# Designing an antibody against a Bordetella hinzii Arm DNA-binding domain-containing protein

Target sequence: MPIQVVPLTDARCRRAAFKLGGKNKLPDGGGLYLELKPNGSKTWRMRYVRPSTGKESTLTFGNYPAVSLAAAREKRAEAERKIAAGQDPDLKAAAPPPPPPPATTACRRTPSR

Starting Fv (heavy H: and light L:, each numbered sequentially; unprefixed residues are the target's): VH: QVQLQQPGAEVVKPGASVRLSCKASGYTFTDYFMNWVKQRPGQGLEWIGNIVLRTGRINHNEKFKSKATLTADTSSSTAYMQLSSLTSDDSAVYYCARPTRYIGSFAYWGQGTTLTVSS VL: DVQMTQSPASLSVSVGETVTITCRASENIDDALAWYQQKQGKSPQLLVYAADSLLAGVPSRFSGSGSGTQYSLKINSLQSEDFGSYYCQHSYDRVRTFGSGTKLEIK

Folding the sequences together gives this model.
């Protein structure tokens, strides 16, 4: 059963501030949250499970307010579509397509000389 | 709703093999890994391994590599674990368990199958 | 492989007390840490994921905390239904490792 969260509002994102010893990850749902940092920056993150490995990992979508709440939700939705298709939304972790089979079956013996 | 159905009990003789089943419902079976967990009476939880249902790949705890064989039948949405060369050490409850897309730990568990290896 | 060290192995406490169970990973697991409760004769139940996120329906007296290699589960104002066994587990890589467990008993 997934965690039940009240989705964020833009007002909540704007007013939120880092609290020493407090709660500094503000969830929006579907693994998306706003991370409040001591330096005052607010970063959109999305926790997810890598489809090929099962490893828990996190995407970074950029900083609020340059990345708005609506934009972060769009990025989450795109990542969710890739995950549902079995694709890793993290470009560095995504496996490239397998190379074509080696040309060993097409290899012809060349006479020496 | 997500459900993982396991038989409640199996009784088998030493030296035999047994195939334990875990029938999934309420979701798209191939979208998630299926995990298996062992618990001996009065003991803790041991992860046995999982199967990546989209590809058939197996990840396993090395302790169980030669003991447990993980398979699945996607047409019946059923995962299987075969345990071979059974001894009394294999008497335990065996659970199947499933993560979510953003929770890599096990949000859903079967009820467990109690395996008794008895002469 | 990531090793998980859980302590204590058991606790004997009274209703209303506050308890803390700890779990140490052998390397940074980036908050990929879960806590389970298991009552006798039942399947384990996920309480906390991602180190500090409570699963829906879990009472607010439970809280997870920690980062890096050290993690804790805290139960405030313990209730009679909270007795049972507790396990941590990492999900940092392809494998899963459970802690050895903590049995929480009524004093």
């Amino acid at each position: 059963m997934p965690i039940q969260v009240v989705p964020l509002t833009d007002a909540r994102c704007r007013r939120a501030a880092f609290k020493l010893g407090g709660k500094n990850k503000l969830p929006d749902g579907g693994g998306l949250y706003l991370e409040l940092k001591p330096n005052g920056s607010k970063t959109w993150r999305m926790r997810y499970v890598r489809p090929s490995t099962g490893k828990e990992s996190t995407l970074t979508f950029g900083n609020y307010p340059a990345v708005s709440l609506a934009a972060a939700r769009e990025k989450r939705a795109e990542a969710e579509r890739k995950i549902a298709a079995g694709q890793d939304p993290d470009l560095k972790a995504a496996a490239p397509p397998p190379p074509p089979p080696p040309a060993t079956t097409a290899c012809r013996r060349t006479p020496s000389r | 709703q997500v459900q993982l159905q396991q038989p409640g009990a199996e009784v088998v003789k030493p030296g035999a093999s047994v195939r334990l089943s875990c029938k999934a419902s309420g979701y798209t079976f191939t979208d998630y890994f299926m995990n298996w967990v062992k618990q001996r009476p009065g003991q803790g939880l041991e992860w046995i391994g999982n199967i990546v249902l989209r590809t058939g790949r197996i990840n396993h705890n090395e302790k169980f590599k030669s003991k447990a064989t993980l398979t699945a039948d996607t047409s019946s949405s059923t995962a299987y674990m075969q345990l071979s060369s059974l001894t009394s050490d294999d008497s335990a409850v065996y659970y199947c368990a499933r993560p979510t897309r953003y929770i890599g730990s096990f949000a859903y568990w079967g009820q467990g199958t109690t395996l008794t290896v008895s002469s | 492989d990531v090793q998980m060290t859980q302590s204590p192995a058991s606790l004997s406490v009274s209703v209303g007390e506050t308890v803390t169970i700890t779990c140490r990973a052998s390397e940074n697991i980036d908050d990929a840490l879960a806590w389970y409760q298991q009552k006798q004769g039942k399947s384990p139940q996920l309480l906390v994921y991602a180190a500090d996120s409570l699963l829906a329906g879990v009472p607010s007296r439970f809280s997870g905390s920690g980062s890096g290699t050290q993690y804790s589960l805290k139960i405030n104002s313990l209730q009679s239904e909270d007795f049972g066994s507790y396990y941590c587990q990492h999900s940092y890589d392809r494998v899963r490792t459970f802690g050895s467990g903590t049995k929480l008993e009524i004093k």

All structures and binding outcomes here are computed predictions, not measurements.

## Round 1

Q: With lysine in place of H:Tyr102 and tyrosine in place of L:Asp93, would the variant beat the starting design at binding?

A: Probably not; it is predicted to fall short. In CDR-H3, the tyrosine ring rests on Gly30 and Gly31, whereas lysine only grazes the target. Glycines leave backbone exposed, which may suit a flat ring better than a flexible, charged chain. L:Tyr93 adds little, and the pose shifts. The start remains the running best.

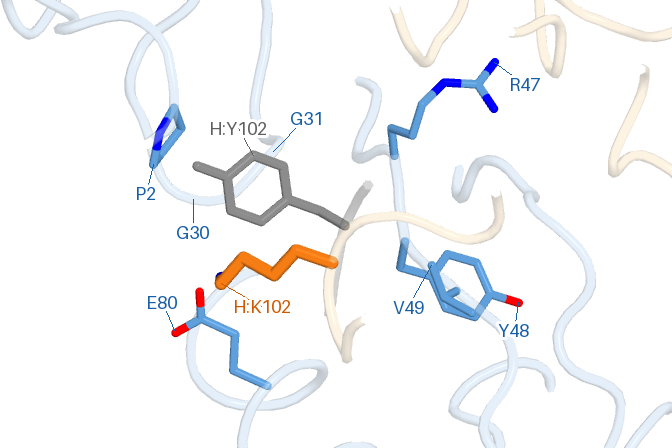
Lysine in place of H:Tyr102 near Gly30, Gly31 and Glu80, with the old side chain gray, the new one orange and target residues blue. Only one of the repeated predictions is pictured each time, with dashes for its possible hydrogen bonds; the discussion ignores those that don't recur across predictions.

## Round 2

Q: Evaluate tyrosines in place of H:Ile103 and H:Ser105: better binder, worse or equivalent?

A: Worse, in the prediction. Both original CDR-H3 residues make only faint contact. H:Tyr103 reaches Gly31 and Arg47, while H:Tyr105 stays peripheral. Despite gains elsewhere, L:Ala50 loses Arg47 and H:Arg101 loses Ala84, so the extra bulk may displace existing packing. Neither swap stays.

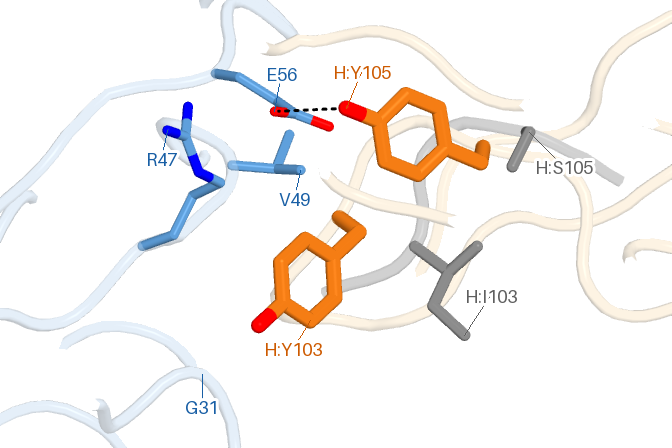
Tyrosines in place of H:Ile103 and H:Ser105, with Gly31, Arg47, Val49 and Glu56.

## Round 3

Q: With threonine in place of H:Gly104 and arginine in place of L:Tyr92, would you expect stronger or weaker binding?

A: Much weaker, by prediction. Both original residues lie beside Glu56, but the variant has no reliable docked position. A side chain at H:104 may crowd the loop, though either swap could be responsible. Both are dropped.

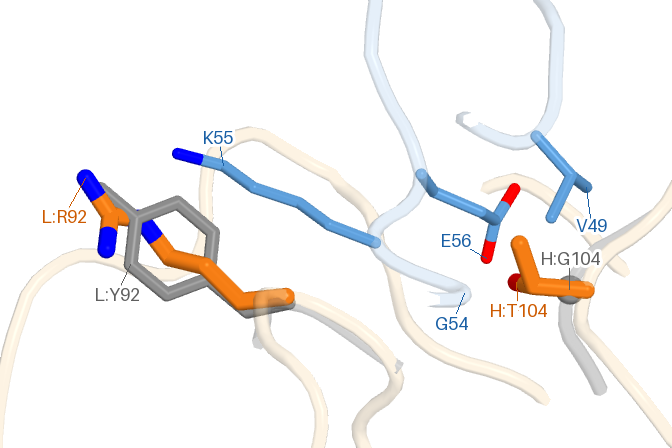
Threonine in place of H:Gly104 and arginine in place of L:Tyr92, overlaid on the earlier pose near Val49, Lys55 and Glu56.

## Round 4

Q: Does serine in place of H:Asp31, with leucine in place of H:Arg101, give a stronger binder than the running best?

A: Yes, it is predicted to be stronger. In CDR-H1, serine hydrogen-bonds to the backbone of Ala84, which aspartate only brushed. Leucine keeps arginine's backbone bond to Val49 and its packing on Ile83 and Ala84, and adds Glu80 as the pose shifts. A nonpolar side chain plausibly suits this helix face. Both swaps enter the running best.

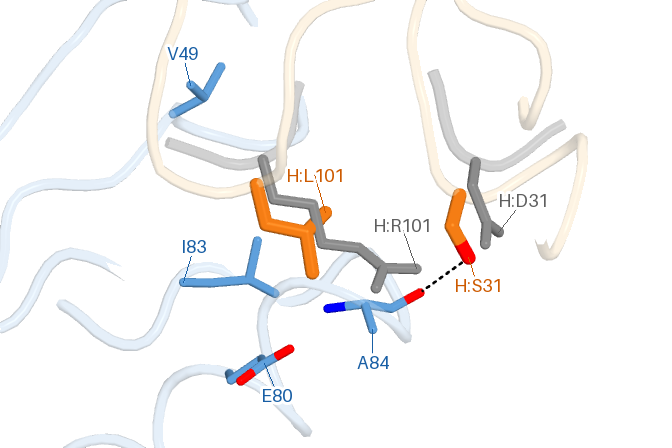
Leucine in place of H:Arg101 and serine in place of H:Asp31, with Val49, Glu80, Ile83 and Ala84.

## Round 5

Q: Assess proline in place of H:Tyr102 with glutamate in place of L:Ala32: is affinity likely to rise or fall?

A: It is predicted to fall sharply. No dependable complex emerges. Proline removes the ring from Gly30 and Gly31 and constrains the backbone. In CDR-L1, glutamate puts a negative charge where alanine sat against Glu56, inviting repulsion. Both are discarded.

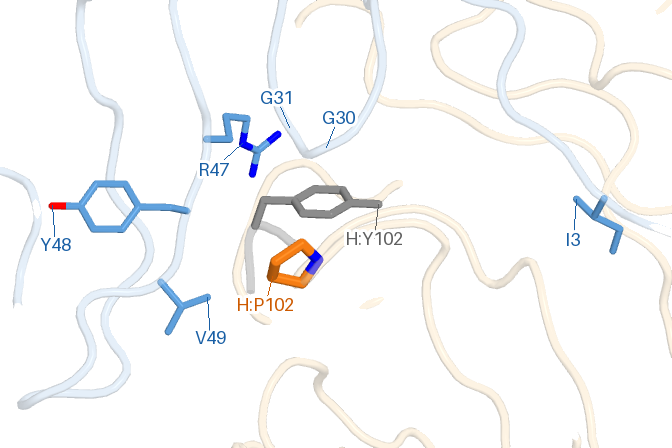
Proline in place of H:Tyr102, with Gly30, Gly31 and Tyr48.

## Round 6

Q: How would leucine in place of H:Val52 and tryptophan in place of H:Tyr108 affect complex formation?

A: It is predicted to be favoured. In CDR-H2, the longer leucine packs against Pro51, which valine hardly reaches. Tryptophan lies on Met1, whereas tyrosine lay on Ile3. The pose shifts, and H:Thr55 gains a hydrogen bond to the Pro51 backbone while H:Arg54 loses one to Ala84. Fuller nonpolar packing may explain the gain. Both swaps carry forward.

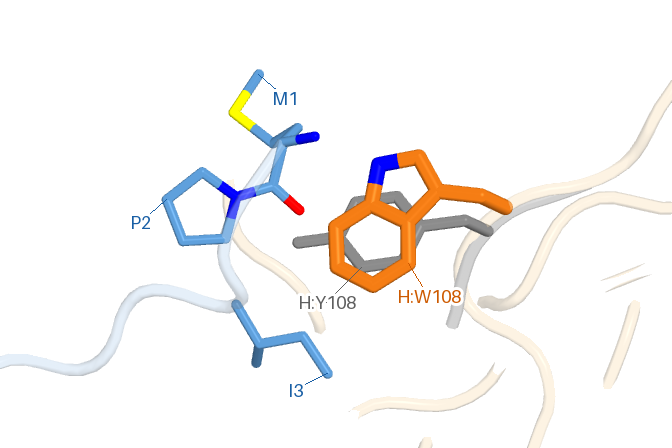
Tryptophan in place of H:Tyr108, with Met1, Pro2 and Ile3.

## Round 7

Q: Assuming threonine in place of H:Ser31 and tryptophan in place of L:Tyr49, would the variant beat the running best?

A: Probably not; predicted binding drops. Threonine still touches Ala84 but lacks serine's hydrogen bond. The framework tryptophan meets Ile3 just as tyrosine did. The shifted pose also costs H:Thr55 its bond to Pro51, and these lost bonds may account for the decline. Neither swap is kept.

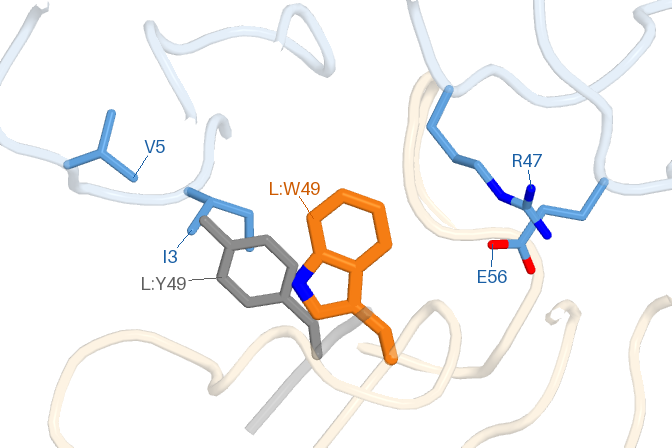
Tryptophan in place of L:Tyr49, with Ile3, Val5 and Arg47.

## Round 8

Q: Evaluate serine in place of H:Arg54 with isoleucine in place of L:Ser91: better, worse or equivalent?

A: Far worse, as modelled. The short serine gives up arginine's packing on Ala85 and Gly86. In CDR-L3, isoleucine has no hydroxyl to bond with Glu56, and H:Gly104 loses its backbone bond there too. Stripping a carboxylate of its partners is probably costly. The running best stands.

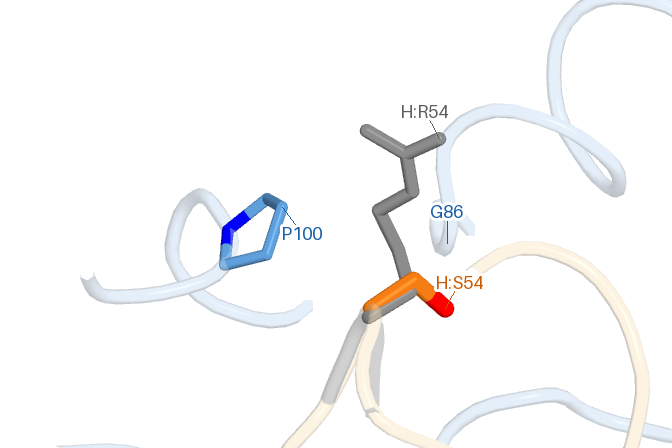
Serine in place of H:Arg54 near the target's Gly86 and Pro100, with the old binder overlaid on the new pose.

## Round 9

Q: With aspartate in place of H:Thr55 and arginine in place of H:Ile103, would binding be stronger or weaker?

A: Much weaker, the prediction says. The variant finds no convincing pose. Threonine had bonded to the Pro51 backbone and packed on Pro51 and Gly86, a role ill suited to a carboxylate. Arginine may also bring its charge too near the target's Arg47. Both are set aside.

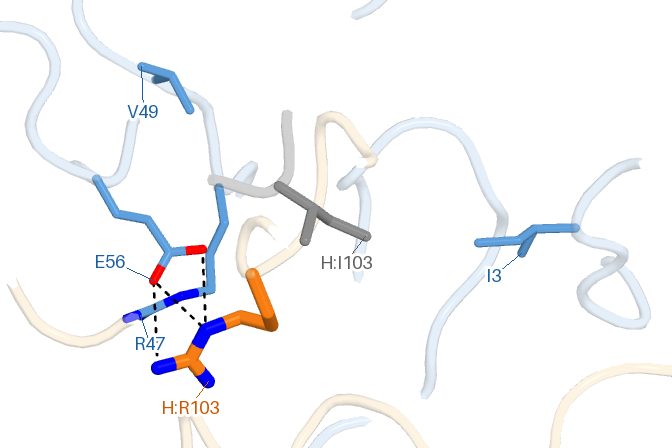
Arginine in place of H:Ile103, with Ile3, Arg47, Val49 and Glu56.

## Round 10

Q: Does isoleucine in place of H:Gly104, with glutamate in place of L:Asp52, bind more strongly than the running best?

A: No, it is predicted to be far weaker. Isoleucine packs on Val49 and Glu56 but forfeits glycine's backbone bond to Glu56. The pose moves, and H:Thr55 loses Pro51 and Gly86. Glutamate preserves the CDR-L2 salt bridge to Lys23, so crowding at H:104 seems the likelier cause. Neither stays.

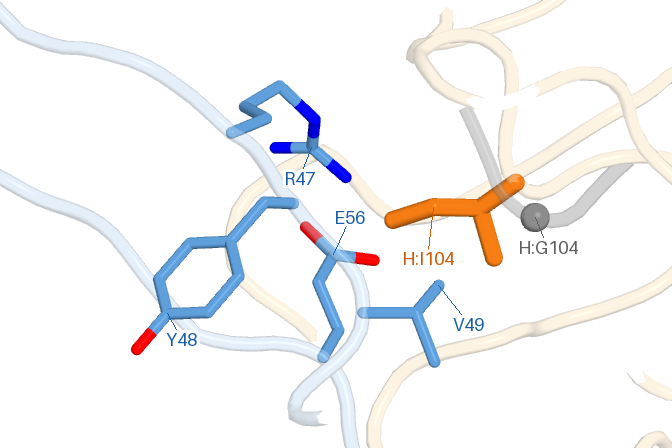
Isoleucine in place of H:Gly104, with Val49 and Glu56.

## Round 11

Q: Is phenylalanine in place of H:Trp108, with histidine in place of L:Ser53, likely to gain or lose affinity?

A: It is predicted to lose affinity. The smaller phenylalanine scarcely reaches Met1, where tryptophan packed. Histidine gains Val5 and Pro27, but the pose shifts and CDR-H2 loses contacts with Pro51 and Gly86, perhaps outweighing that gain. Both swaps are dropped.

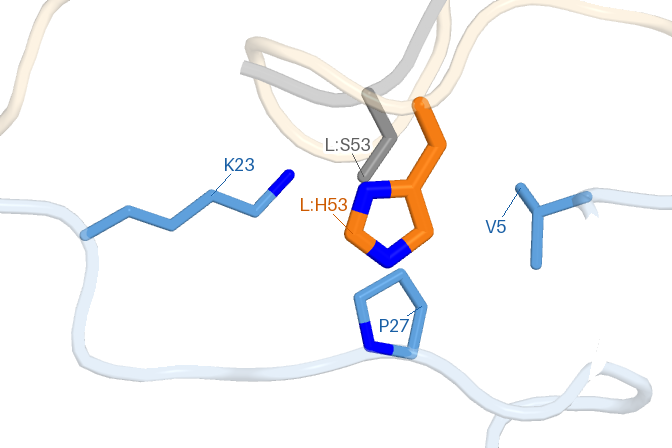
Histidine in place of L:Ser53, with Val5, Lys23 and Pro27.

## Round 12

Q: Predict the effect on complex formation of tryptophan in place of H:Phe33 and leucine in place of H:Tyr102.

A: It is predicted to be strongly disfavoured. Tryptophan bonds to the Pro51 backbone and trades phenylalanine's Val49 contact for Thr53, while H:Thr55 loses its hold on Pro51. Leucine keeps Gly30 but exchanges Gly31 for Tyr48. These new contacts apparently cannot repay the shift in pose. The running best is unchanged.

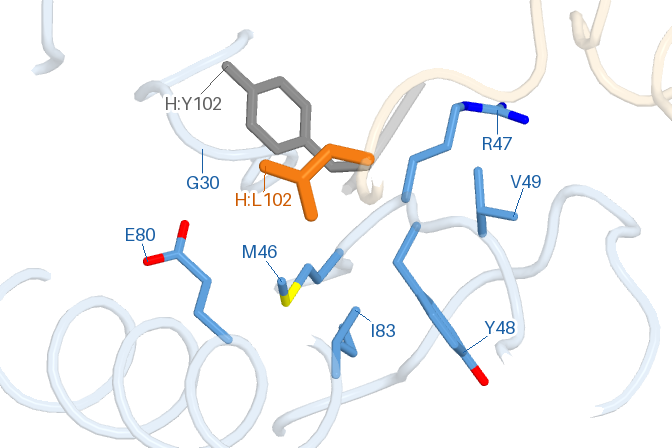
Leucine in place of H:Tyr102, with Gly30 and Tyr48.

## Round 13

Q: Assuming asparagine in place of L:Ser53 and lysine in place of L:Arg96, would the variant beat the running best?

A: Most likely, yes; predicted binding improves. Asparagine hydrogen-bonds to Lys23, which serine only skimmed. Lysine retains arginine's bond to the Gly54 backbone, and nearby L:Asp93 gains a salt bridge to Lys55. Giving two target lysines polar partners plausibly helps, though the swaps' shares cannot be separated. Both join the running best.

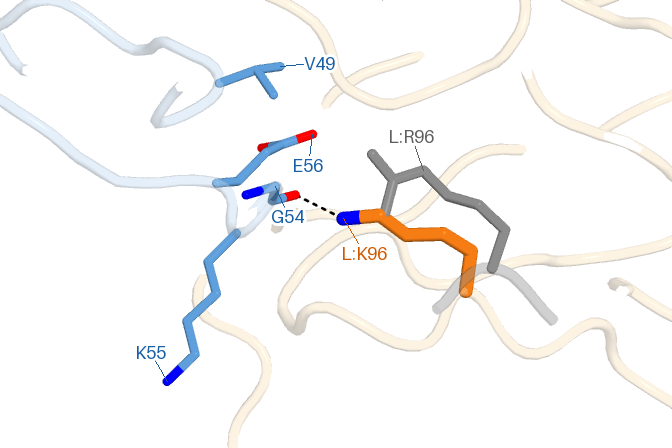
Lysine in place of L:Arg96, with Gly54, Lys55 and Glu56.

## Round 14

Q: Evaluate valine in place of H:Phe33 with lysine in place of H:Gly104: better, worse or equivalent?

A: Far worse, by prediction. No credible binding mode remains. Valine is probably too short to span Val49 and Gly54 as the ring does. Lysine might pair with Glu56, but this position may lack room for any side chain. Neither is retained.

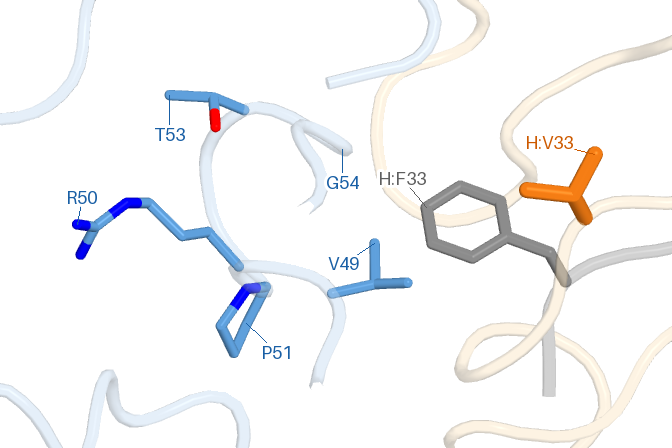
Valine in place of H:Phe33, with Val49, Pro51 and Gly54.

## Round 15

Q: With leucine in place of H:Ile103 and asparagine in place of L:Asp93, would you expect stronger or weaker binding?

A: Weaker, as computed. Leucine packs on Arg47 where isoleucine packed on Ile3, and L:Ala50 loses Arg47, as it did with tyrosine at H:103. Neutral asparagine cannot keep the salt bridge to Lys55. Either loss could matter, and both swaps are dropped.

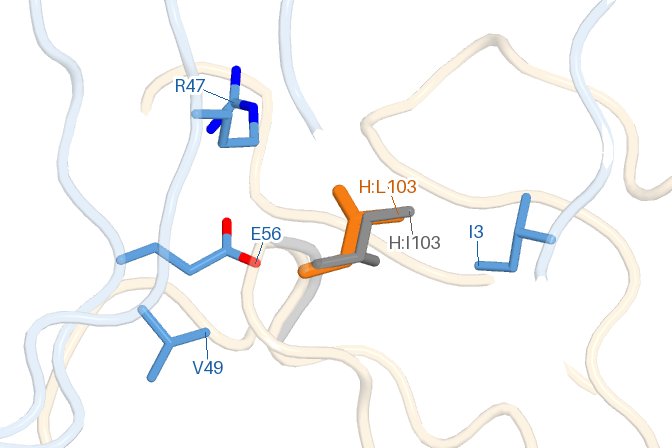
Leucine in place of H:Ile103, with Ile3 and Arg47.

## Round 16

Q: Does valine in place of H:Tyr102, with glutamine in place of L:Arg94, bind more strongly than the running best?

A: No, it is predicted to be much weaker. Valine keeps Gly30 and Gly31 and adds Tyr48, while glutamine packs on Lys55, which arginine only brushed. These local contacts do not explain the drop, though lost packing at H:Ser31 and H:Thr55 may contribute. Neither swap stays.

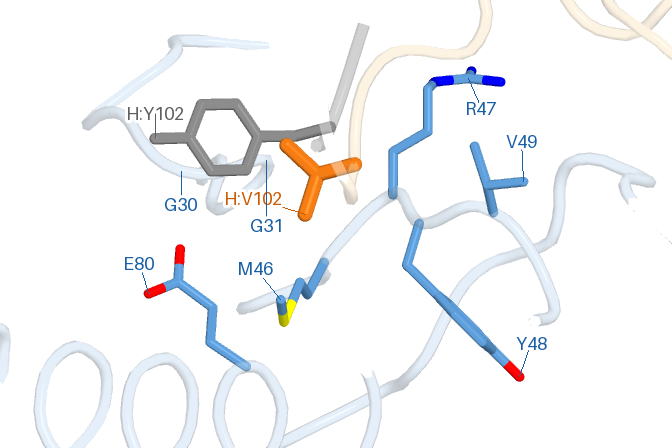
Valine in place of H:Tyr102, with Gly30, Gly31 and Tyr48.

## The overall best

The round 13 design is best, with a confidently modelled interface and far better predicted binding than the start. It carries the swaps to H:Ser31, H:Leu52, H:Leu101, H:Trp108, L:Asn53 and L:Lys96.

Final sequence: VH: QVQLQQPGAEVVKPGASVRLSCKASGYTFTSYFMNWVKQRPGQGLEWIGNILLRTGRINHNEKFKSKATLTADTSSSTAYMQLSSLTSDDSAVYYCARPTLYIGSFAWWGQGTTLTVSS VL: DVQMTQSPASLSVSVGETVTITCRASENIDDALAWYQQKQGKSPQLLVYAADNLLAGVPSRFSGSGSGTQYSLKINSLQSEDFGSYYCQHSYDRVKTFGSGTKLEIK

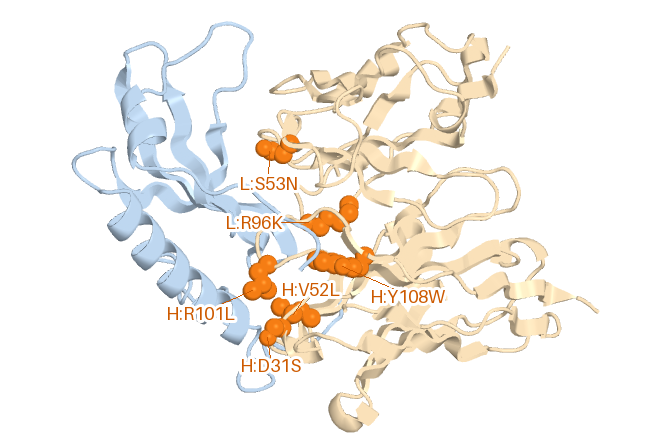
The final complex, with the target pale blue, the binder pale orange and side chains that differ from the start as orange spheres.

## What this target wants

Swaps came in pairs, so single-position preferences are inferences. The predictions favor nonpolar packing by H:Leu101 on the Glu80 to Ala84 helix face, H:Leu52 on Pro51, and H:Ile103 and H:Trp108 on the N-terminal tail. They favor rings at H:Phe33, over Val49 and Gly54, and H:Tyr102, over Gly30 and Gly31. H:Thr55 and the long H:Arg54 cover the region around Gly86.

Polar partners complete the modelled interface: H:Ser31 for the Ala84 backbone, L:Lys96 for the Gly54 backbone, and L:Ser91 and the H:Gly104 backbone for Glu56. Aspartates at L:31, L:52 and L:93 meet Lys25, Lys23 and Lys55, with L:Asn53 also bonding to Lys23.

The predictions argue against any side chain at H:104, replacing H:Phe33, H:Tyr102 or H:Ile103, placing an acid against Glu56, and gaining local contacts at the cost of CDR-H2's hold on Pro51 and Gly86.